An antibody Fv against an Nmd3 N-terminal domain-containing protein

The target, an Nmd3 N-terminal domain-containing protein from Candidatus Spechtbacteria (possibly a single domain of it): MENGIPSQPPRGNFGDFPQPKKDEQEFGPAKKDIIMCPACSAVYFEKSWHHYLEEYKYLNSEKDIRFELCPADEMKKKGLFEGQVTIENIPRGKGKEILNQIQNIGERAYKRDVLDRILDFHYLGDKIEVKTSENQLAISIAKEVSHAHKGSDMEVKFSEEEDVTRVRVWWTE

The starting antibody Fv: VH: EVQLQQSGPELVKPGASVKISCKASGYTSTYSYINWVKQSHGKNLEWIGLIRLDYGSTRYNQKFKGKATLTVDKSSRTAYMELLSLTSEDSAVYYCARIGFFQTYFDVWGAGTTVTVSS VL: DIQMTQTTSSLSASLGDRVTISCRASQDVDFLLHWYQQKPDGTVNLLIFYTDKLQSGVPSRFSGSGSGTDYSLTISNLEQEDIATYFCQQSWSAPRTFGGGTKLEIK

Co-folded model of the target and the binder:
Amino acid sequence: MENGIPSQPPRGNFGDFPQPKKDEQEFGPAKKDIIMCPACSAVYFEKSWHHYLEEYKYLNSEKDIRFELCPADEMKKKGLFEGQVTIENIPRGKGKEILNQIQNIGERAYKRDVLDRILDFHYLGDKIEVKTSENQLAISIAKEVSHAHKGSDMEVKFSEEEDVTRVRVWWTE
Amino acid sequence: EVQLQQSGPELVKPGASVKISCKASGYTSTYSYINWVKQSHGKNLEWIGLIRLDYGSTRYNQKFKGKATLTVDKSSRTAYMELLSLTSEDSAVYYCARIGFFQTYFDVWGAGTTVTVSS
Amino acid sequence: DIQMTQTTSSLSASLGDRVTISCRASQDVDFLLHWYQQKPDGTVNLLIFYTDKLQSGVPSRFSGSGSGTDYSLTISNLEQEDIATYFCQQSWSAPRTFGGGTKLEIK
Repeated sequence: MENGIPSQPPRGNFGDFPQPKKDEQEFGPAKKDIIMCPACSAVYFEKSWHHYLEEYKYLNSEKDIRFELCPADEMKKKGLFEGQVTIENIPRGKGKEILNQIQNIGERAYKRDVLDRILDFHYLGDKIEVKTSENQLAISIAKEVSHAHKGSDMEVKFSEEEDVTRVRVWWTE
Repeated sequence: EVQLQQSGPELVKPGASVKISCKASGYTSTYSYINWVKQSHGKNLEWIGLIRLDYGSTRYNQKFKGKATLTVDKSSRTAYMELLSLTSEDSAVYYCARIGFFQTYFDVWGAGTTVTVSS
Repeated sequence: DIQMTQTTSSLSASLGDRVTISCRASQDVDFLLHWYQQKPDGTVNLLIFYTDKLQSGVPSRFSGSGSGTDYSLTISNLEQEDIATYFCQQSWSAPRTFGGGTKLEIK
């Protein structure tokens, strides 16, 4: 699973979905609707968003599917994020380990919660910049990187105007 | 499979502007940076800058600030590069290339767009 | 800017040969060194990323090595389809920079 994005997007043209038949209309009121995110295939039912799983196909046989962006993809459409991590002045020889560490943290977060993900990642030389849907993921990335690598400093700032948590991890050498 | 489709060749006069495109296709709801690379005289490759397809955020090689402007049409997954105030030194093949999520290298390249500036 | 130097601009070899293409950076680029193949028709493909990682679909006769400022691409058992120009590229520092290329020909 690369970058926490589902491997199977929704099928393309939405005209491929079946329409209700007359007999189906006679079986009583429709069951609770299922909402699917057209960008990441997350499924909303029972008051929460979940990963798309193969067993969810049979839920569709008796329910209408509606398409709405999940909260995380809505943030992305608007260019918003709750957390930002800037990892600066990375010592040579540390970059590969930190890169792998961030990927693993992001994968674990996304597996636990389809809405908890890395939205943006940029790595150039001694600097990594990460944007997250949840401010706690940004703090967790920074804490785990700082904990695993001696000599780093960490600073957390909350911007009330932007409603964003910004975390820095850096080395002074 | 991700593919990058670039617009066709351009022949333009000095002092004019040109806008070329790079359309991403395939199962790439993935968050990608589209980079632009200039190849002069069939040899020298120069990185121009990048744009993120879903946000539209940009980063430029300082050498090309004021020369190149990067934009994106998010709905069509198409990146654009506009070159301003063209001179003969801008005649080149321009590639778009992708950096995928968690990557720093160009894993997919377009076929290139030839821009010829003639007086 | 970090200058990337490929001192050999053109190289001739026979089918089946082992060929090594060198790339030198003006500064330590750590592991952030990549290799691309540009075919005669202008098609560009990634071969090696992060110094020594082989891109999916690239034959195992391609390999990369190096550290610090000195890197190399090795092609074992040279084949006709390997006629191309090979570029190294660093992603340690902005702007990203490329070597001047090494054109490989089969004699």

Binder residues are marked HC (heavy chain) or LC (light chain), and unmarked residues belong to the target. Numbering runs sequentially along each chain and follows no antibody scheme. All structures and outcomes here are computed predictions, untested by experiment.

In the starting complex, the heavy chain meets helical Asp73 and Lys76 and, on a strand, Asp120. Its third complementarity-determining loop, CDR-H3, lies against Ile118, Phe121 and Tyr123. The light chain covers loop residues Arg92, Gly93, Gly125 and Asp126, along with a helix bearing Gly95, Lys96 and Leu99. Each mutant is made from, and compared with, the best design so far, called the current lead.

1. The HC T30L mutant keeps about the same predicted affinity. In CDR-H1, threonine rests against Ile5, whereas leucine only grazes Ala39. The larger, more hydrophobic side chain apparently finds little to bury itself against, and the current lead stays as it is.

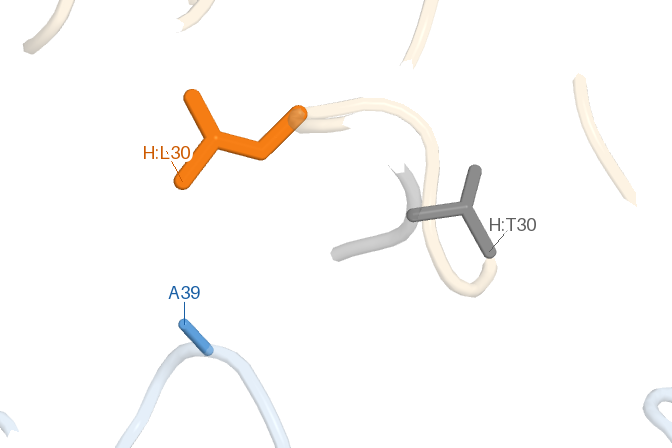
HC T30L near target Ala39, with the old binder laid onto the new pose, the old side chain gray, the new one orange and the target blue. Only one of the repeated predictions is pictured each time, with dashes for its possible hydrogen bonds; only those that persist from model to model count as bonds in the text.

2. Predicted affinity following LC D30L and LC F31W turns out lower. In CDR-L1, LC Asp30 lies against Arg92 and hydrogen-bonds to the Gly93 backbone, while LC Phe31 touches Gly95, Lys96 and Tyr123. A leucine side chain cannot make that bond, and tryptophan may be too bulky. The mutant has no reliable pose, however, and either mutation could be responsible.

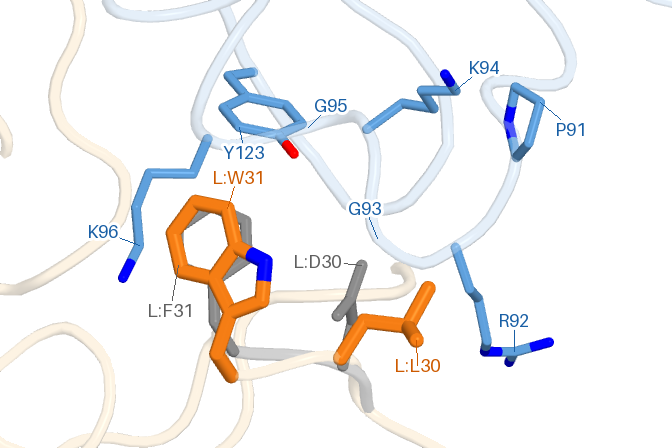
LC D30L and F31W laid onto the earlier pose, beside target Arg92, Gly93, Lys96 and Tyr123.

3. Modelling HC Y27W with LC D28Y suggests poorer binding. HC Tyr27, in CDR-H1, leans on Pro9. LC Asp28, in CDR-L1, holds Arg92 through packing, a backbone hydrogen bond and a salt bridge. The mutant's placement is uncertain, but neutral tyrosine cannot preserve the ion pair. That likely cost cannot be separated from any effect of the tryptophan.

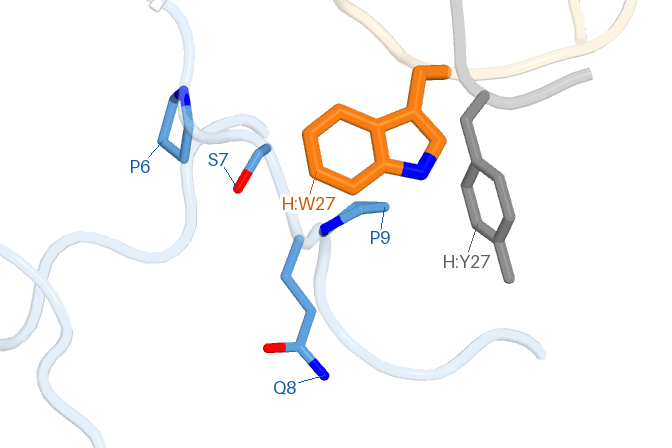
HC Y27W laid onto the earlier pose, beside target Pro6, Ser7, Gln8 and Pro9.

4. The binder is modified through HC Y55L and LC F31K, and its expected affinity falls. HC Tyr55, in CDR-H2, lies against Lys76 and Gly79, and the LC Phe31 ring sits among Gly95, Lys96 and Tyr123. No dependable pose emerges for the mutant. Trading that ring for a positive charge near Lys96 is plausibly unfavorable, though the leucine may also contribute.

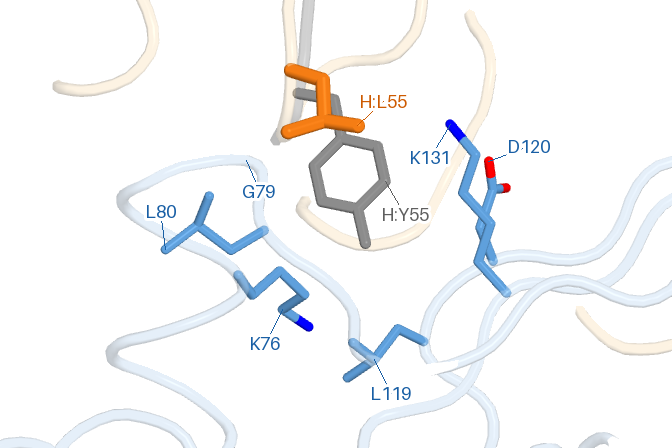
HC Y55L laid onto the earlier pose, near target Lys76, Gly79 and Leu80.

5. With LC D28N and LC F31Y, the mutant is predicted to be a looser binder than the current lead. Both changes are conservative: asparagine removes the charge that pairs with Arg92, and tyrosine adds a hydroxyl to the ring beside Gly95, Lys96 and Tyr123. The new contacts are uncertain, but at least one of these CDR-L1 positions seems sensitive to small chemical differences.

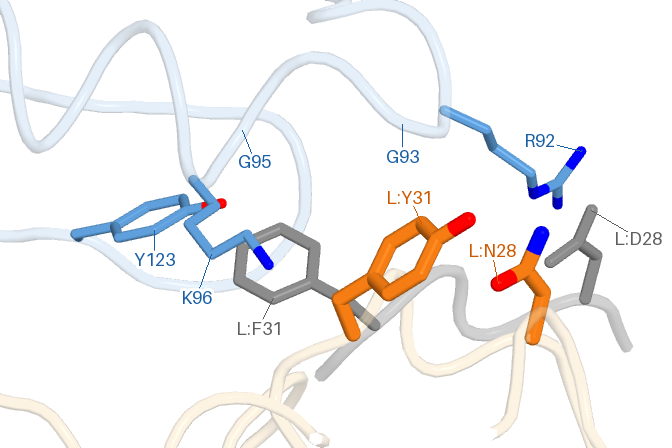
LC D28N and F31Y with target Arg92, Gly93, Gly95, Lys96 and Tyr123.

6. The HC F102H mutant loses predicted affinity. HC Phe102, in CDR-H3, nestles against Asn3, Gln103, Ile118 and Phe121, while the histidine version cannot be placed with confidence. This lone mutation suggests that the hydrophobic patch formed by Ile118 and Phe121 poorly repays the cost of stripping water from a polar ring.

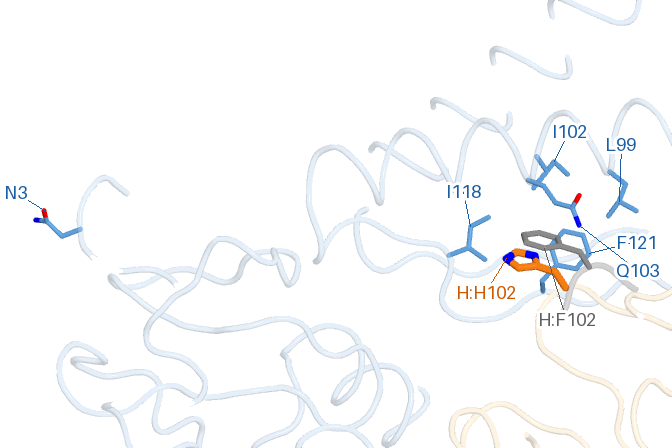
HC F102H among target Leu99, Gln103, Ile118 and Phe121.

7. Computed affinity following HC F102Y and LC S93Y turns out lower. The first mutation adds a hydroxyl to the ring facing Ile118 and Phe121. The second enlarges a CDR-L3 serine that only brushes Leu124. A penalty for polarity at HC 102 would agree with the histidine result, but without a trustworthy pose, crowding at LC 93 is also possible.

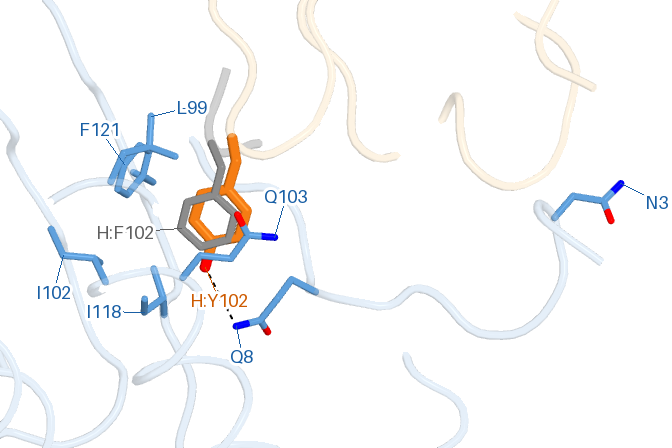
HC F102Y among target Leu99, Gln103, Ile118 and Phe121.

8. Modelling HC Y33S with HC Y55S suggests better binding, and this mutant becomes the current lead. HC Tyr33, in CDR-H1, gives up a hydrogen bond to Asp120, and HC Tyr55 gives up its packing against Lys76 and Gly79. Neither serine touches the target consistently. The pose shifts, and HC Arg52 loses both its hydrogen bond to the Leu119 backbone and its packing against Asp120. These losses do not explain the gain. Removing bulk may let the Fv settle more comfortably, but neither mutation can be credited alone.

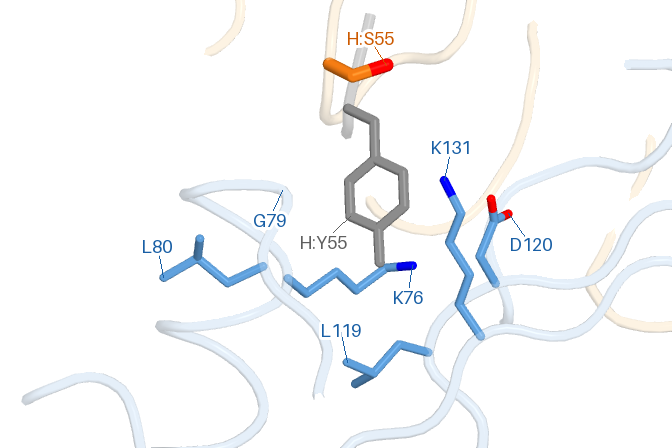
HC Y55S near target Lys76, Gly79, Leu119 and Asp120.

9. The binder is modified through HC T28N and HC F102L, and its predicted affinity rises, so both are carried forward. HC 28, in CDR-H1, has no lasting target contact before or after. HC Leu102 retains the packing against Gln103 and Phe121, loses that against Ile118 and gains a backbone hydrogen bond to Gln103. As the Fv moves, HC Phe101 parts from Asp120 and Phe121. Leucine may suit the patch because, unlike histidine and tyrosine, its side chain is wholly nonpolar, although its effect is not isolated.

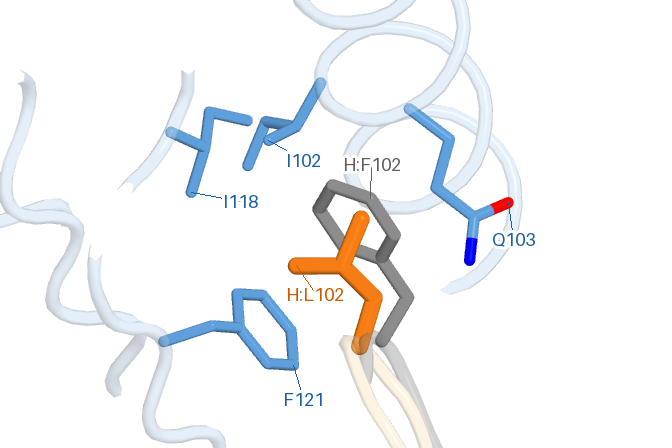
HC F102L with target Ile102, Gln103, Ile118 and Phe121.

10. With LC F31G and LC D52S, the mutant is predicted to be a far looser binder than the current lead. LC Phe31 by now contacts Leu99 as well as Gly95, Lys96 and Tyr123, and LC Asp52, in CDR-L2, forms a salt bridge with Lys96. The mutant yields no credible pose. Removing both ring and charge probably undermines the light chain's hold on this helix, and glycine may also loosen CDR-L1.

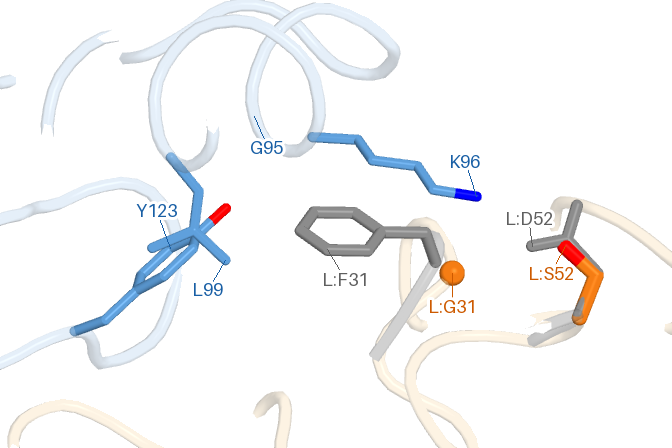
LC F31G and D52S laid onto the earlier pose, beside target Gly95, Lys96, Leu99 and Tyr123.

11. The mutant carrying HC Y27A and HC R52Y loses predicted affinity. HC Tyr27 rests on Pro38 in the current lead, whereas alanine makes no persistent contact. In CDR-H2, the salt bridge from HC Arg52 to Asp120 gives way to a tyrosine that just reaches His122, and the pose changes. Either the lost packing or the lost ion pair could account for the decline.

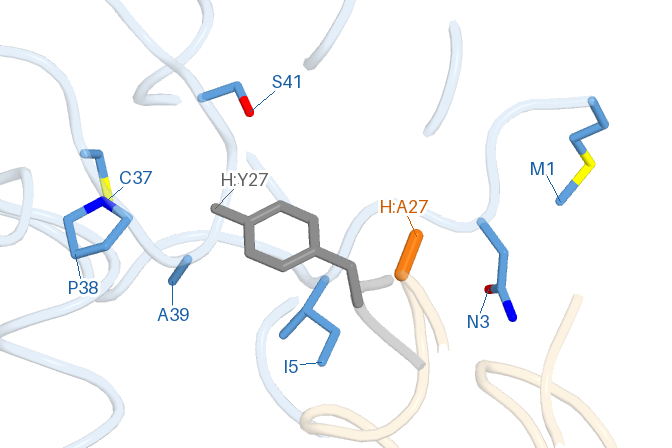
HC Y27A near target Ile5, Cys37, Pro38 and Ala39.

12. Expected affinity following HC Y31D and HC R52Y turns out lower. HC Tyr31, in CDR-H1, lies against Lys76, which aspartate scarcely touches despite its complementary charge. HC Tyr52 hydrogen-bonds to His122, but the salt bridge to Asp120 is again gone. Both R52Y mutants thus hint that this bridge matters, though each also sacrifices a tyrosine contact.

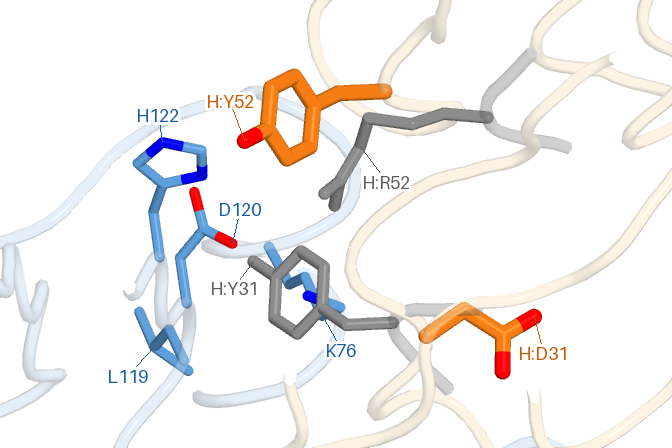
HC Y31D and R52Y with target Lys76, Leu119, Asp120 and His122.

13. Modelling HC D54L suggests essentially unchanged binding, and the current lead is retained. HC Asp54, in CDR-H2, starts out paired with Lys76 but has no stable target contact at this stage. In a shifted pose, leucine lies against Lys76 and Lys77. Packing against such flexible, charged side chains may offer little net benefit.

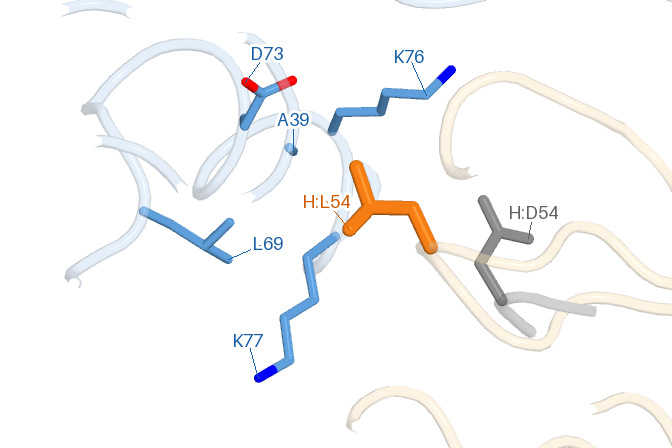
HC D54L near target Asp73, Lys76 and Lys77.

14. The binder is modified through LC K53D, and its predicted affinity rises, making this mutant the current lead. LC Lys53, in CDR-L2, makes only glancing contact with the like-charged Lys96. Aspartate forms a salt bridge with it instead, alongside LC Asp52, and the pose adjusts. The gain belongs to this single mutation and probably comes from replacing repulsion with attraction.

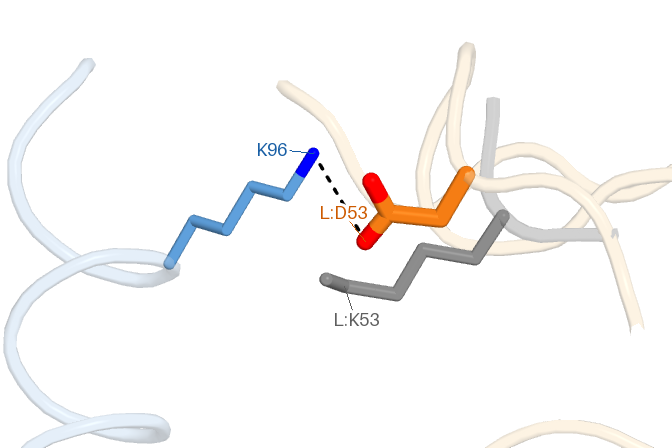
LC K53D beside target Lys96.

15. With HC D54G, the mutant is predicted to be a looser binder than the current lead. In that lead, HC Asp54 once more lies against Lys76 and forms a salt bridge with it. Glycine loses both interactions and the Fv shifts. A new hydrogen bond from HC Arg52 to the Phe121 backbone apparently fails to compensate. Since leucine is tolerated in the preceding lead, a side chain able to reach Lys76, or a less flexible loop, may matter as much as charge.

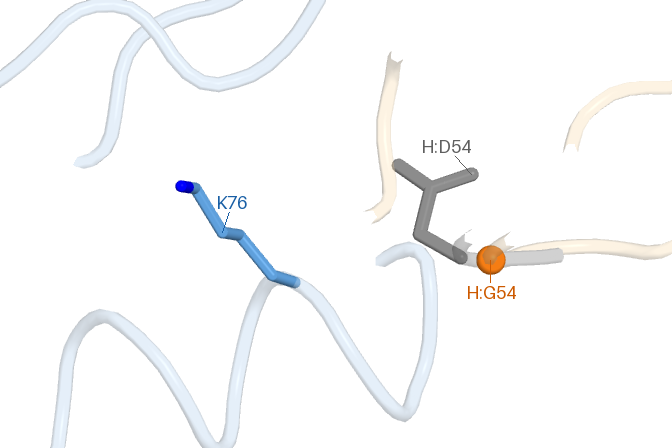
HC D54G beside target Lys76.

The best design overall is mutant 14, which carries HC T28N, Y33S, Y55S and F102L together with LC K53D. It is predicted to bind far better than the starting Fv, and its interface is modelled with confidence.

Its sequence: VH: EVQLQQSGPELVKPGASVKISCKASGYNSTYSSINWVKQSHGKNLEWIGLIRLDSGSTRYNQKFKGKATLTVDKSSRTAYMELLSLTSEDSAVYYCARIGFLQTYFDVWGAGTTVTVSS VL: DIQMTQTTSSLSASLGDRVTISCRASQDVDFLLHWYQQKPDGTVNLLIFYTDDLQSGVPSRFSGSGSGTDYSLTISNLEQEDIATYFCQQSWSAPRTFGGGTKLEIK

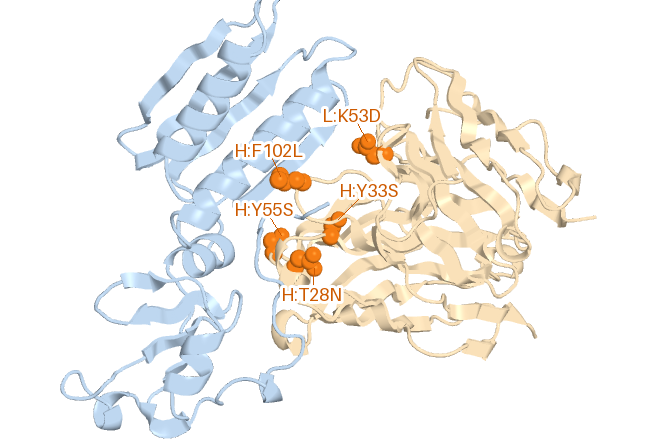
The whole final complex, with the target pale blue, the binder pale orange and side chains that differ from the start as orange spheres.

The predictions favor acidic side chains facing this target's basic residues: LC Asp28 and Asp30 at Arg92, LC Asp52 and Asp53 at Lys96, and HC Asp54 at Lys76. The clearest evidence is at LC 53. HC Arg52 supplies the opposite pairing with Asp120.

They also favor nonpolar packing, with LC Phe31 between the Lys96 helix and Tyr123, and HC Leu102 against Gln103, Phe121 and, in the final pose, Ile118. The CDR-H1 rings appear worth keeping, since HC Tyr27 covers Pro10, Ala39 and Cys40, while HC Tyr31 rests on Lys76 and hydrogen-bonds to Asp73 and Arg117. HC Phe101 and Thr104 and LC Leu32, Tyr50 and Trp92 complete the interface but are untested. At HC 33 and 55, a pair of serines is preferred to the original tyrosines.

The predictions argue against a positive charge beside Lys96, a polar ring at HC 102 and glycine at HC 54. Replacing LC Asp28, LC Phe31, HC Tyr27 or HC Arg52 also looks unfavorable, although that evidence comes entirely from paired mutations.